# Mutating a nanobody against a LysR family regulator

A tryptophan near the end of the target chain offers a broad aromatic face, at a site it shares with a helical tyrosine and several loop arginines. The target is a LysR family transcriptional regulator from Enterobacteriaceae, possibly a single domain of it, and the binder is a 118-residue nanobody. None of these binders has been made or tested, so all structures and outcomes are computed.

Target sequence: MLNLQRVTMFIAVVDAGSFTLAAAALGQTKAVVSFNVRQLENELGVTLLLRSTRRLRLTDAGVLFYQRGWRS

Starting nanobody: EVQLVESGGGLVQAGGSLRLSCAASGSIREFLLSRWYRQAPGKQRELVASIDSGGRTTYVDSVKGRFTISRDNAENTLYLQMNSLKPEDTAVYYCWDLVLTRTAEVYWGQGTQVTVSS

Numbering runs sequentially along each chain, not by an antibody scheme. Residues belong to the binder unless marked as the target's. Each design mutates the template, meaning the best design so far.

At the start, Leu33, Arg35, Ser50, Trp96 and Leu98 gather around target Asp15, Tyr66 and Trp70. Further along CDR3, Ala104 pairs with the backbone of target Leu58, and Glu105 lies against target Arg55 and Arg57.

## 1. Arg35Leu + Arg56Phe

The modeled complex suggests that Arg35Leu + Arg56Phe greatly loosens binding relative to the template. Arg35 normally forms a salt bridge with target Asp15, hydrogen-bonds to target Tyr66 and rests on target Trp70, while Arg56 only grazes target Arg71. The variant has no reliable placement, probably because leucine cannot supply those polar interactions.

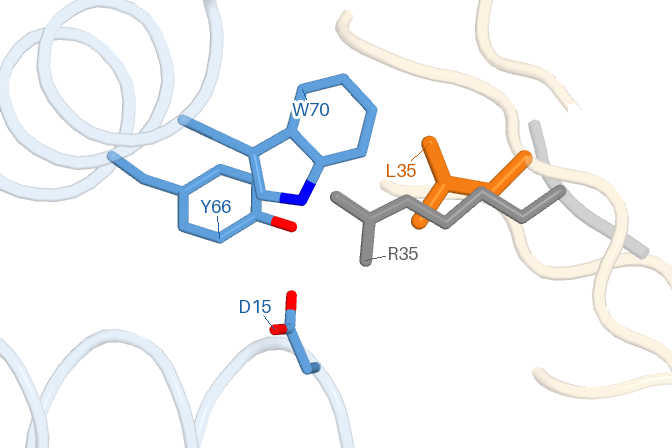
Arg35Leu beside target Asp15, Tyr66 and Trp70, with the old side chain gray, the new one orange and target residues blue. The close-ups each come from a single predicted structure, whose polar contacts are dashed; the description keeps to bonds found in a majority of the models.

## 2. Thr103Lys + Val106His

Carrying Thr103Lys + Val106His, the predicted complex appears far less stable than the template, and its geometry is uncertain. Thr103 brushes target Arg57 and Leu58, and Val106 sits against target Gly17. Lysine may repel the arginine, or histidine may fit poorly against the glycine.

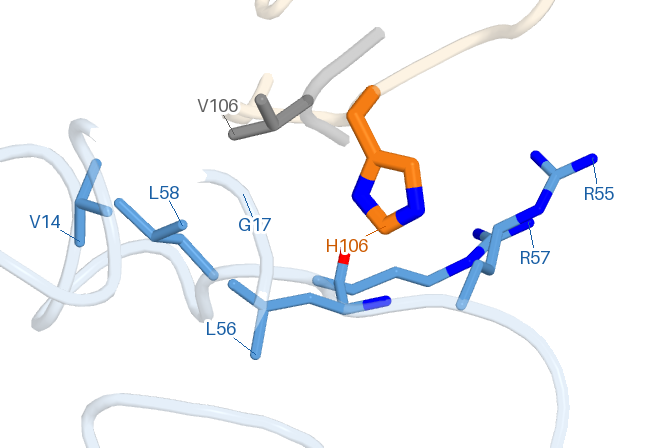
Val106His near target Val14, Gly17 and Leu56.

## 3. Val99Pro + Ala104Trp

The bottom line on Val99Pro + Ala104Trp is much poorer predicted binding. Val99 has no lasting target contact, whereas Ala104 makes a backbone hydrogen bond to target Leu58. Proline could distort CDR3 and tryptophan adds bulk, but without a dependable structure their effects cannot be separated.

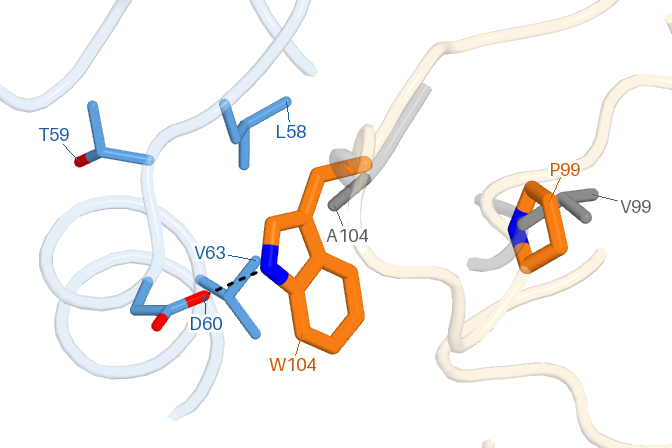
Val99Pro + Ala104Trp with target Leu58, Asp60 and Val63.

## 4. Leu98Tyr

The model suggests that Leu98Tyr leaves affinity far lower than before. Leucine nestles against target Leu58 and Tyr66, and with tyrosine no convincing complex forms. The longer, hydroxyl-tipped ring probably does not fit this hydrophobic space.

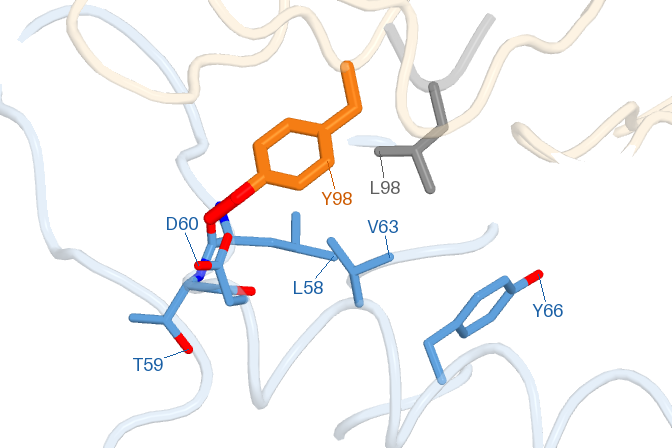
Leu98Tyr among target Leu58, Val63 and Tyr66.

## 5. Leu98Val + Val106Leu

For the Leu98Val + Val106Leu variant, computed binding is much weaker than the template's, with no settled orientation. Valine at 98 may fall short of target Leu58 and Tyr66, while leucine at 106 may crowd target Gly17. Both mutations stay hydrophobic, which suggests that shape matters at one or both positions.

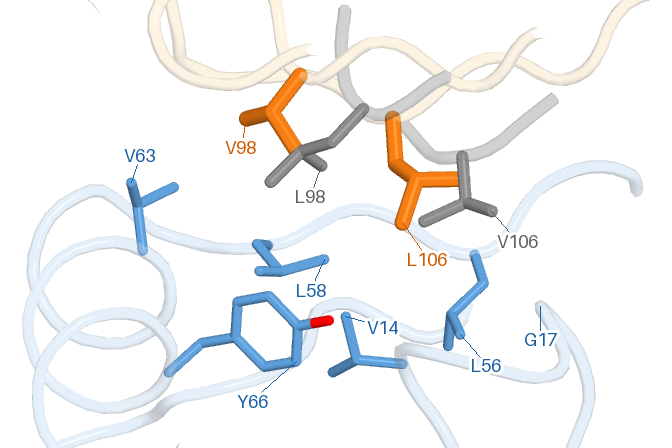
Leu98Val + Val106Leu with target Gly17, Leu58 and Tyr66.

## 6. Arg35Gly + Asp52Glu

Following Arg35Gly + Asp52Glu, the complex is predicted to be far less stable, and the nanobody cannot be placed reliably. Glycine removes the side chain that reaches target Asp15, Tyr66 and Trp70. Asp52 has no consistent partner on the target, so losing the arginine is the likelier cause.

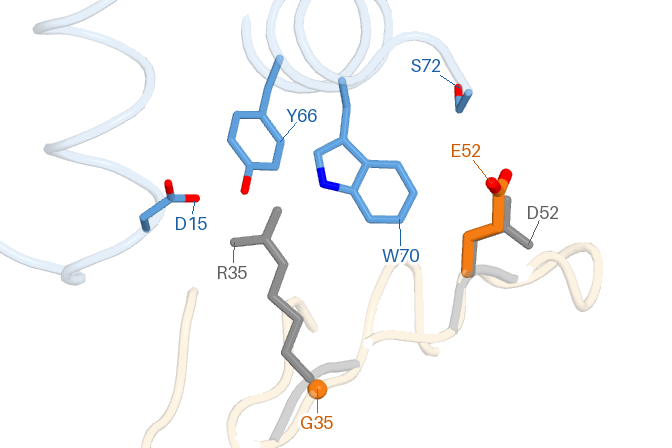
Arg35Gly + Asp52Glu laid onto the template's pose, near target Asp15, Tyr66 and Trp70.

## 7. Tyr107His

The modeled complex suggests that Tyr107His tightens binding. Tyrosine simply leans on target Arg55, whereas histidine keeps that contact and adds a hydrogen bond, plausibly through a ring nitrogen acting as acceptor. Elsewhere, Thr103 gains a hydrogen bond to target Arg57, and Trp108 loses its packing against target Ala16. This design becomes the template.

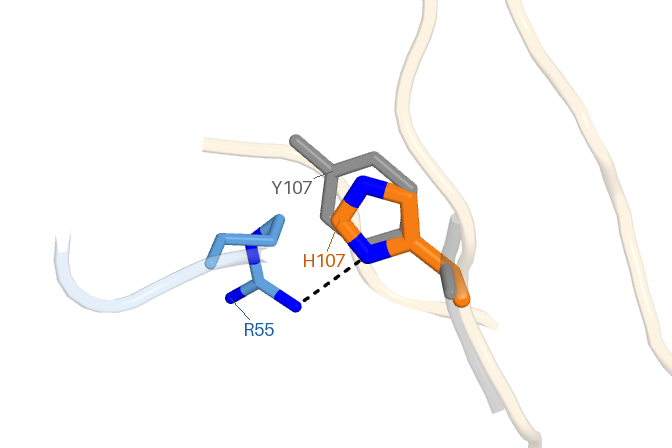
Tyr107His beside target Arg55.

## 8. Leu33Val + Trp96Arg

Carrying Leu33Val + Trp96Arg, the modeled complex appears much less stable than the template and has no trustworthy arrangement. Leu33 lies against target Tyr66 and Trp70. Trp96 covers target Val14, Asp15 and Tyr66 and hydrogen-bonds to the aspartate's backbone. Shortening one side chain and charging the other probably disrupts this shared packing.

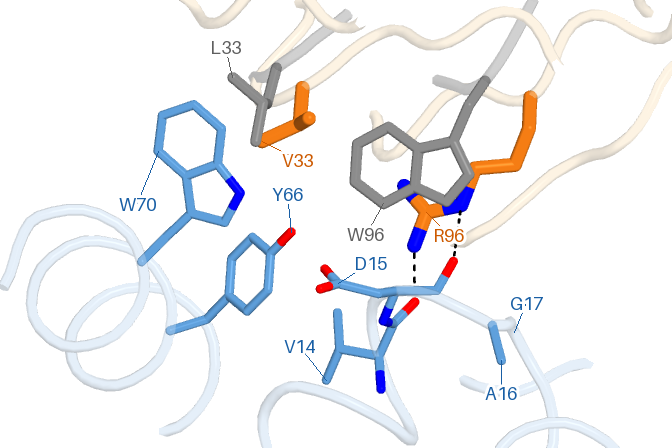
Leu33Val + Trp96Arg with target Val14, Asp15, Tyr66 and Trp70.

## 9. Trp96Tyr + Thr103Tyr

Trp96Tyr + Thr103Tyr comes out with poorer predicted binding. Tyr96 gives up the tryptophan's packing and bonds to the backbone of target Val14 instead of target Asp15. Tyr103 touches target Leu50 and Arg57 but lacks threonine's hydrogen bond. New contacts from Glu1, Tyr37 and Asp52, to target Arg55, Asp15 and Trp70 respectively, apparently do not compensate.

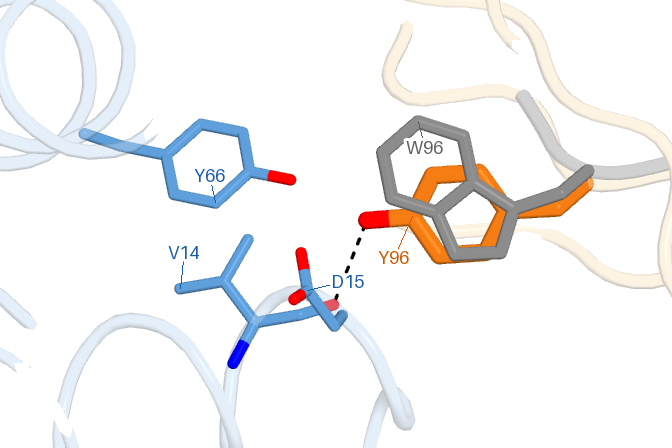
Trp96Tyr beside target Val14, Asp15 and Tyr66.

## 10. Arg35Leu + Trp96Leu

The model puts affinity far lower after Arg35Leu + Trp96Leu, and finds no clear binding mode. Both original residues engage target Asp15 and Tyr66. Leucine side chains can provide neither the salt bridge nor the hydrogen bonds, which likely leaves the aspartate without polar partners.

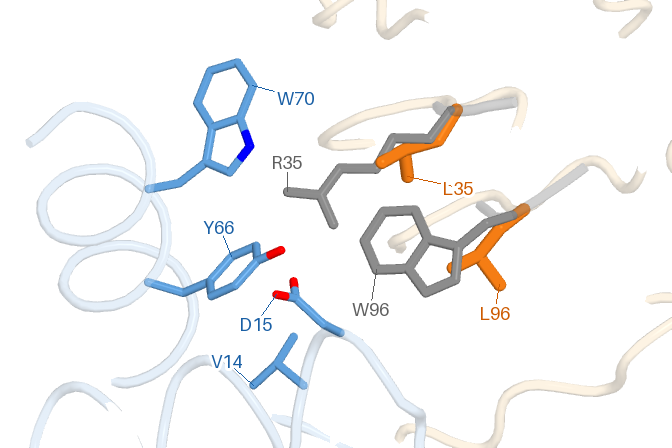
Arg35Leu + Trp96Leu laid onto the template's pose, with target Val14, Asp15, Tyr66 and Trp70.

## 11. Arg56Asn + Thr103Gln

The variant assessed here is Arg56Asn + Thr103Gln, and its predicted binding is about on par with the template's. Position 56 has no persistent target contact before or after. Gln103 trades threonine's hydrogen bond and packing with target Arg57 for contact with target Leu50, while Glu1 gains a salt bridge to target Arg55. These shifts seem to cancel, and the template stays.

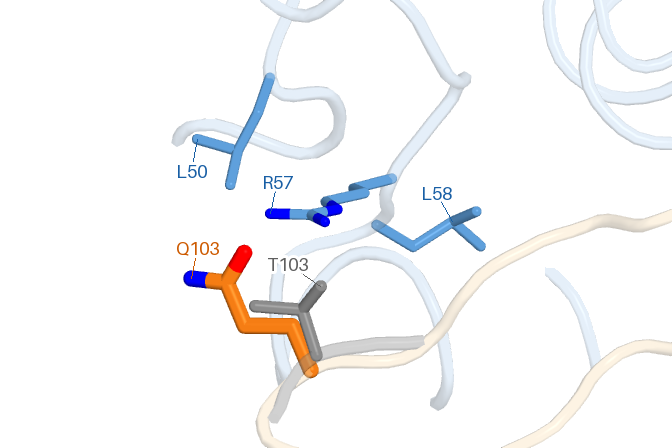
Thr103Gln near target Leu50, Arg57 and Leu58.

## 12. Arg35Trp

Following Arg35Trp, the computed complex is much less stable and poorly defined. Arginine links target Asp15 and Tyr66 through its charged tip, and a rigid, neutral indole cannot reproduce the salt bridge. This single mutation supports the view that the earlier replacements of Arg35 are costly in themselves.

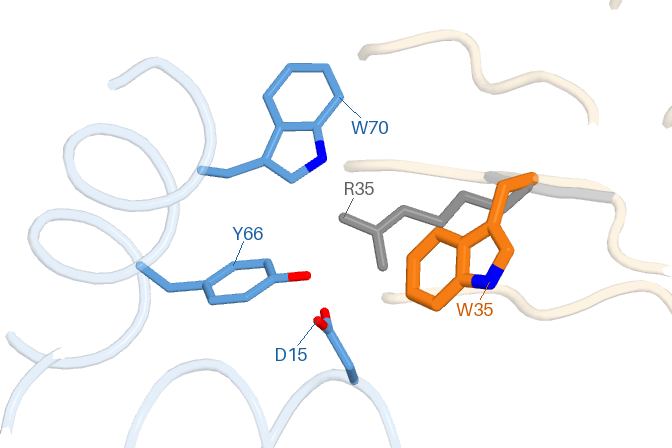
Arg35Trp laid onto the template's pose, beside target Asp15, Tyr66 and Trp70.

## 13. Leu33Arg

Modeling suggests that Leu33Arg sharply loosens binding, leaving no credible placement. Leucine offers a nonpolar surface to target Tyr66 and Trp70. Arginine is longer and brings another positive charge near the binder's Arg35, and either feature could unsettle this patch.

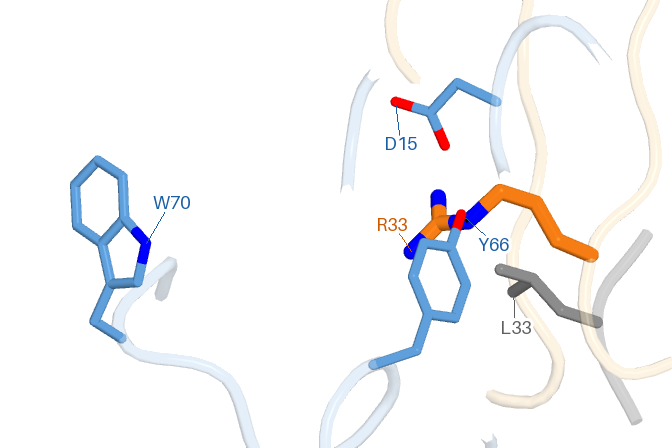
Leu33Arg near target Asp15, Tyr66 and Trp70.

## 14. Ser50Phe + Ala104Trp

Carrying Ser50Phe + Ala104Trp, the predicted complex appears more stable than the template. Phe50 lies against target Trp70, which serine hardly reaches. Trp104 retains the backbone bond to target Leu58, adds packing against target Leu58 and Val63, and hydrogen-bonds to target Asp60. Leu32 loses contact with target Val63.

Both rings plausibly cover underused surface, and both are carried forward. Since Trp104 is accommodated here, Val99Pro becomes the likelier problem in design 3, although the backgrounds differ.

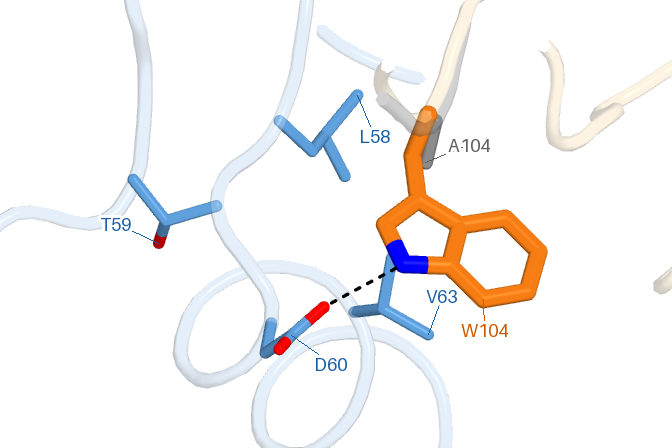
Ala104Trp with target Leu58, Asp60 and Val63.

## 15. Leu98Ile + Glu105Arg

The verdict on Leu98Ile + Glu105Arg is far poorer predicted binding, without a dependable structure. Glu105 lies against target Arg55 and forms a salt bridge with target Arg57, so reversing its charge probably turns attraction into repulsion. Isoleucine may also disturb Leu98's fit against target Tyr66.

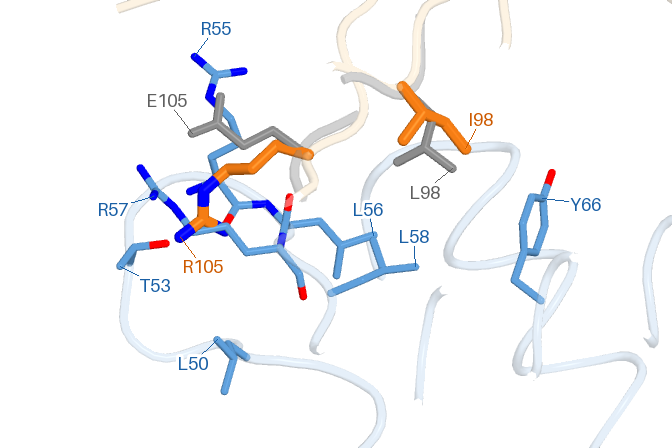
Leu98Ile + Glu105Arg laid onto the template's pose, with target Arg55, Arg57 and Tyr66.

## 16. Arg35Lys

The model suggests that Arg35Lys leaves affinity lower than before. Lysine preserves the salt bridge to target Asp15 and the hydrogen bond to target Tyr66 but no longer touches target Trp70. Leu33 and Trp96 gain packing against target Tyr66 and Val14, respectively. The loss is milder than with neutral replacements, suggesting that charge matters most and arginine's flat tip adds useful packing.

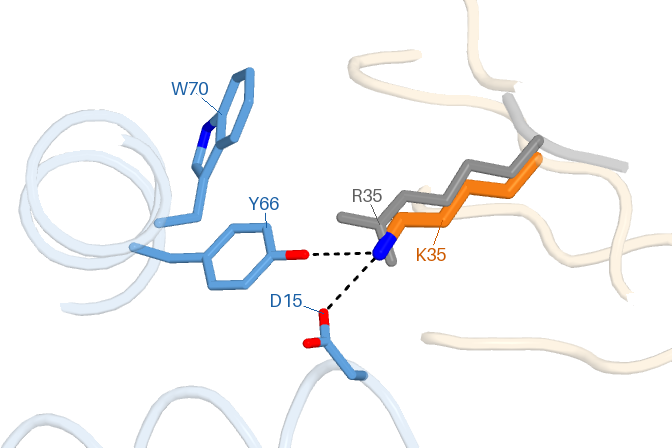
Arg35Lys beside target Asp15, Tyr66 and Trp70.

## 17. Arg56Ser + Thr58Asn

For Arg56Ser + Thr58Asn, computed binding is stronger than the template's. Neither new residue makes lasting contact with the target, nor does Thr58. In this template, however, Arg56 sits close to target Arg71, so serine may relieve repulsion. That would fit design 11, where Arg56 has no such steady neighbor and its replacement brings no net gain. Asn58 could also contribute, and both mutations enter the template.

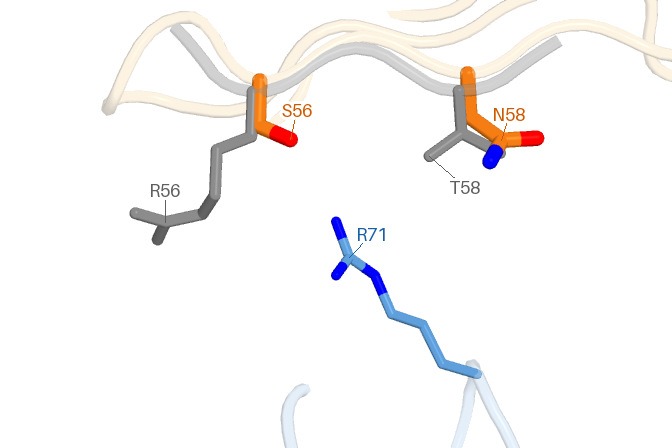
Arg56Ser + Thr58Asn with target Arg71.

## 18. Leu32His + Phe50Trp

Following Leu32His + Phe50Trp, the complex is predicted to be more stable. His32 hydrogen-bonds to target Gln67, a polar residue that leucine merely touches. Trp50 keeps phenylalanine's contacts with target Trp70 and Arg71 using a broader ring, and Leu47 now meets both as well.

Leu33 shifts from target Trp70 to target Tyr66, Leu98 leaves that tyrosine, and Asp52 loses a salt bridge to target Arg71. The gains apparently outweigh the losses, though neither mutation can be credited alone. Both are kept.

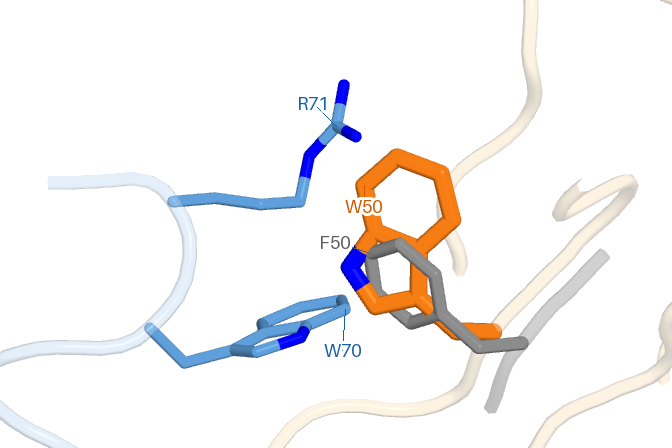
Phe50Trp beside target Trp70 and Arg71.

## The final design

Design 18 is the best overall, carrying Leu32His + Ser50Trp + Arg56Ser + Thr58Asn + Ala104Trp + Tyr107His relative to the start. Its predicted binding is far stronger than the starting nanobody's, and its interface is modeled with confidence.

Final sequence: EVQLVESGGGLVQAGGSLRLSCAASGSIREFHLSRWYRQAPGKQRELVAWIDSGGSTNYVDSVKGRFTISRDNAENTLYLQMNSLKPEDTAVYYCWDLVLTRTWEVHWGQGTQVTVSS

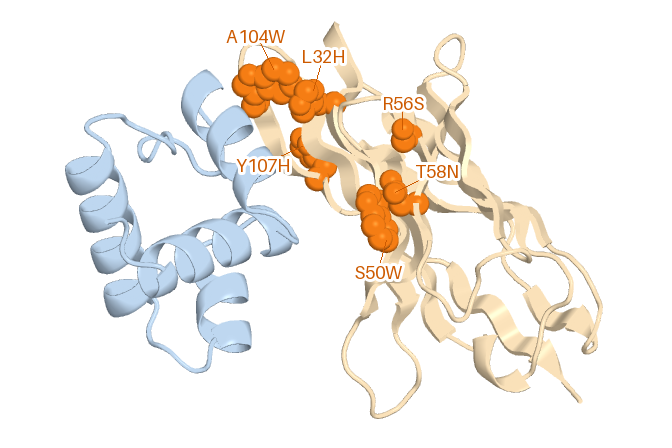
The whole final complex, with the target pale blue, the binder pale orange and side chains that differ from the start as orange spheres.

## What this target wants from a binder

Around target Asp15, Tyr66 and Trp70, the predictions favor Arg35 for its charge and flat tip, with Trp96 for packing and a hydrogen bond to the target backbone. Leucines at 33 and 98 supply the neighboring hydrophobic surface.

Along the target loop from Arg55 to Leu58, they favor an acidic Glu105, a hydrogen-bonding His107 and backbone pairing at 104, with compact Val106 against target Gly17 nearby. Large aromatics appear welcome at 50, facing target Trp70 and Arg71, and at 104, facing target Leu58 and Val63. A polar partner for target Gln67 at 32 and a small neutral residue at 56 also look useful, although the evidence for 32, 50, 56 and 104 comes from paired mutations.

The predictions argue most directly against replacing Arg35, even with lysine, and against arginine at 33 or tyrosine at 98. Paired mutations also caution against replacing Trp96, reshaping Leu98 or Val106, putting proline at 99, and placing positive charge beside the target's loop arginines.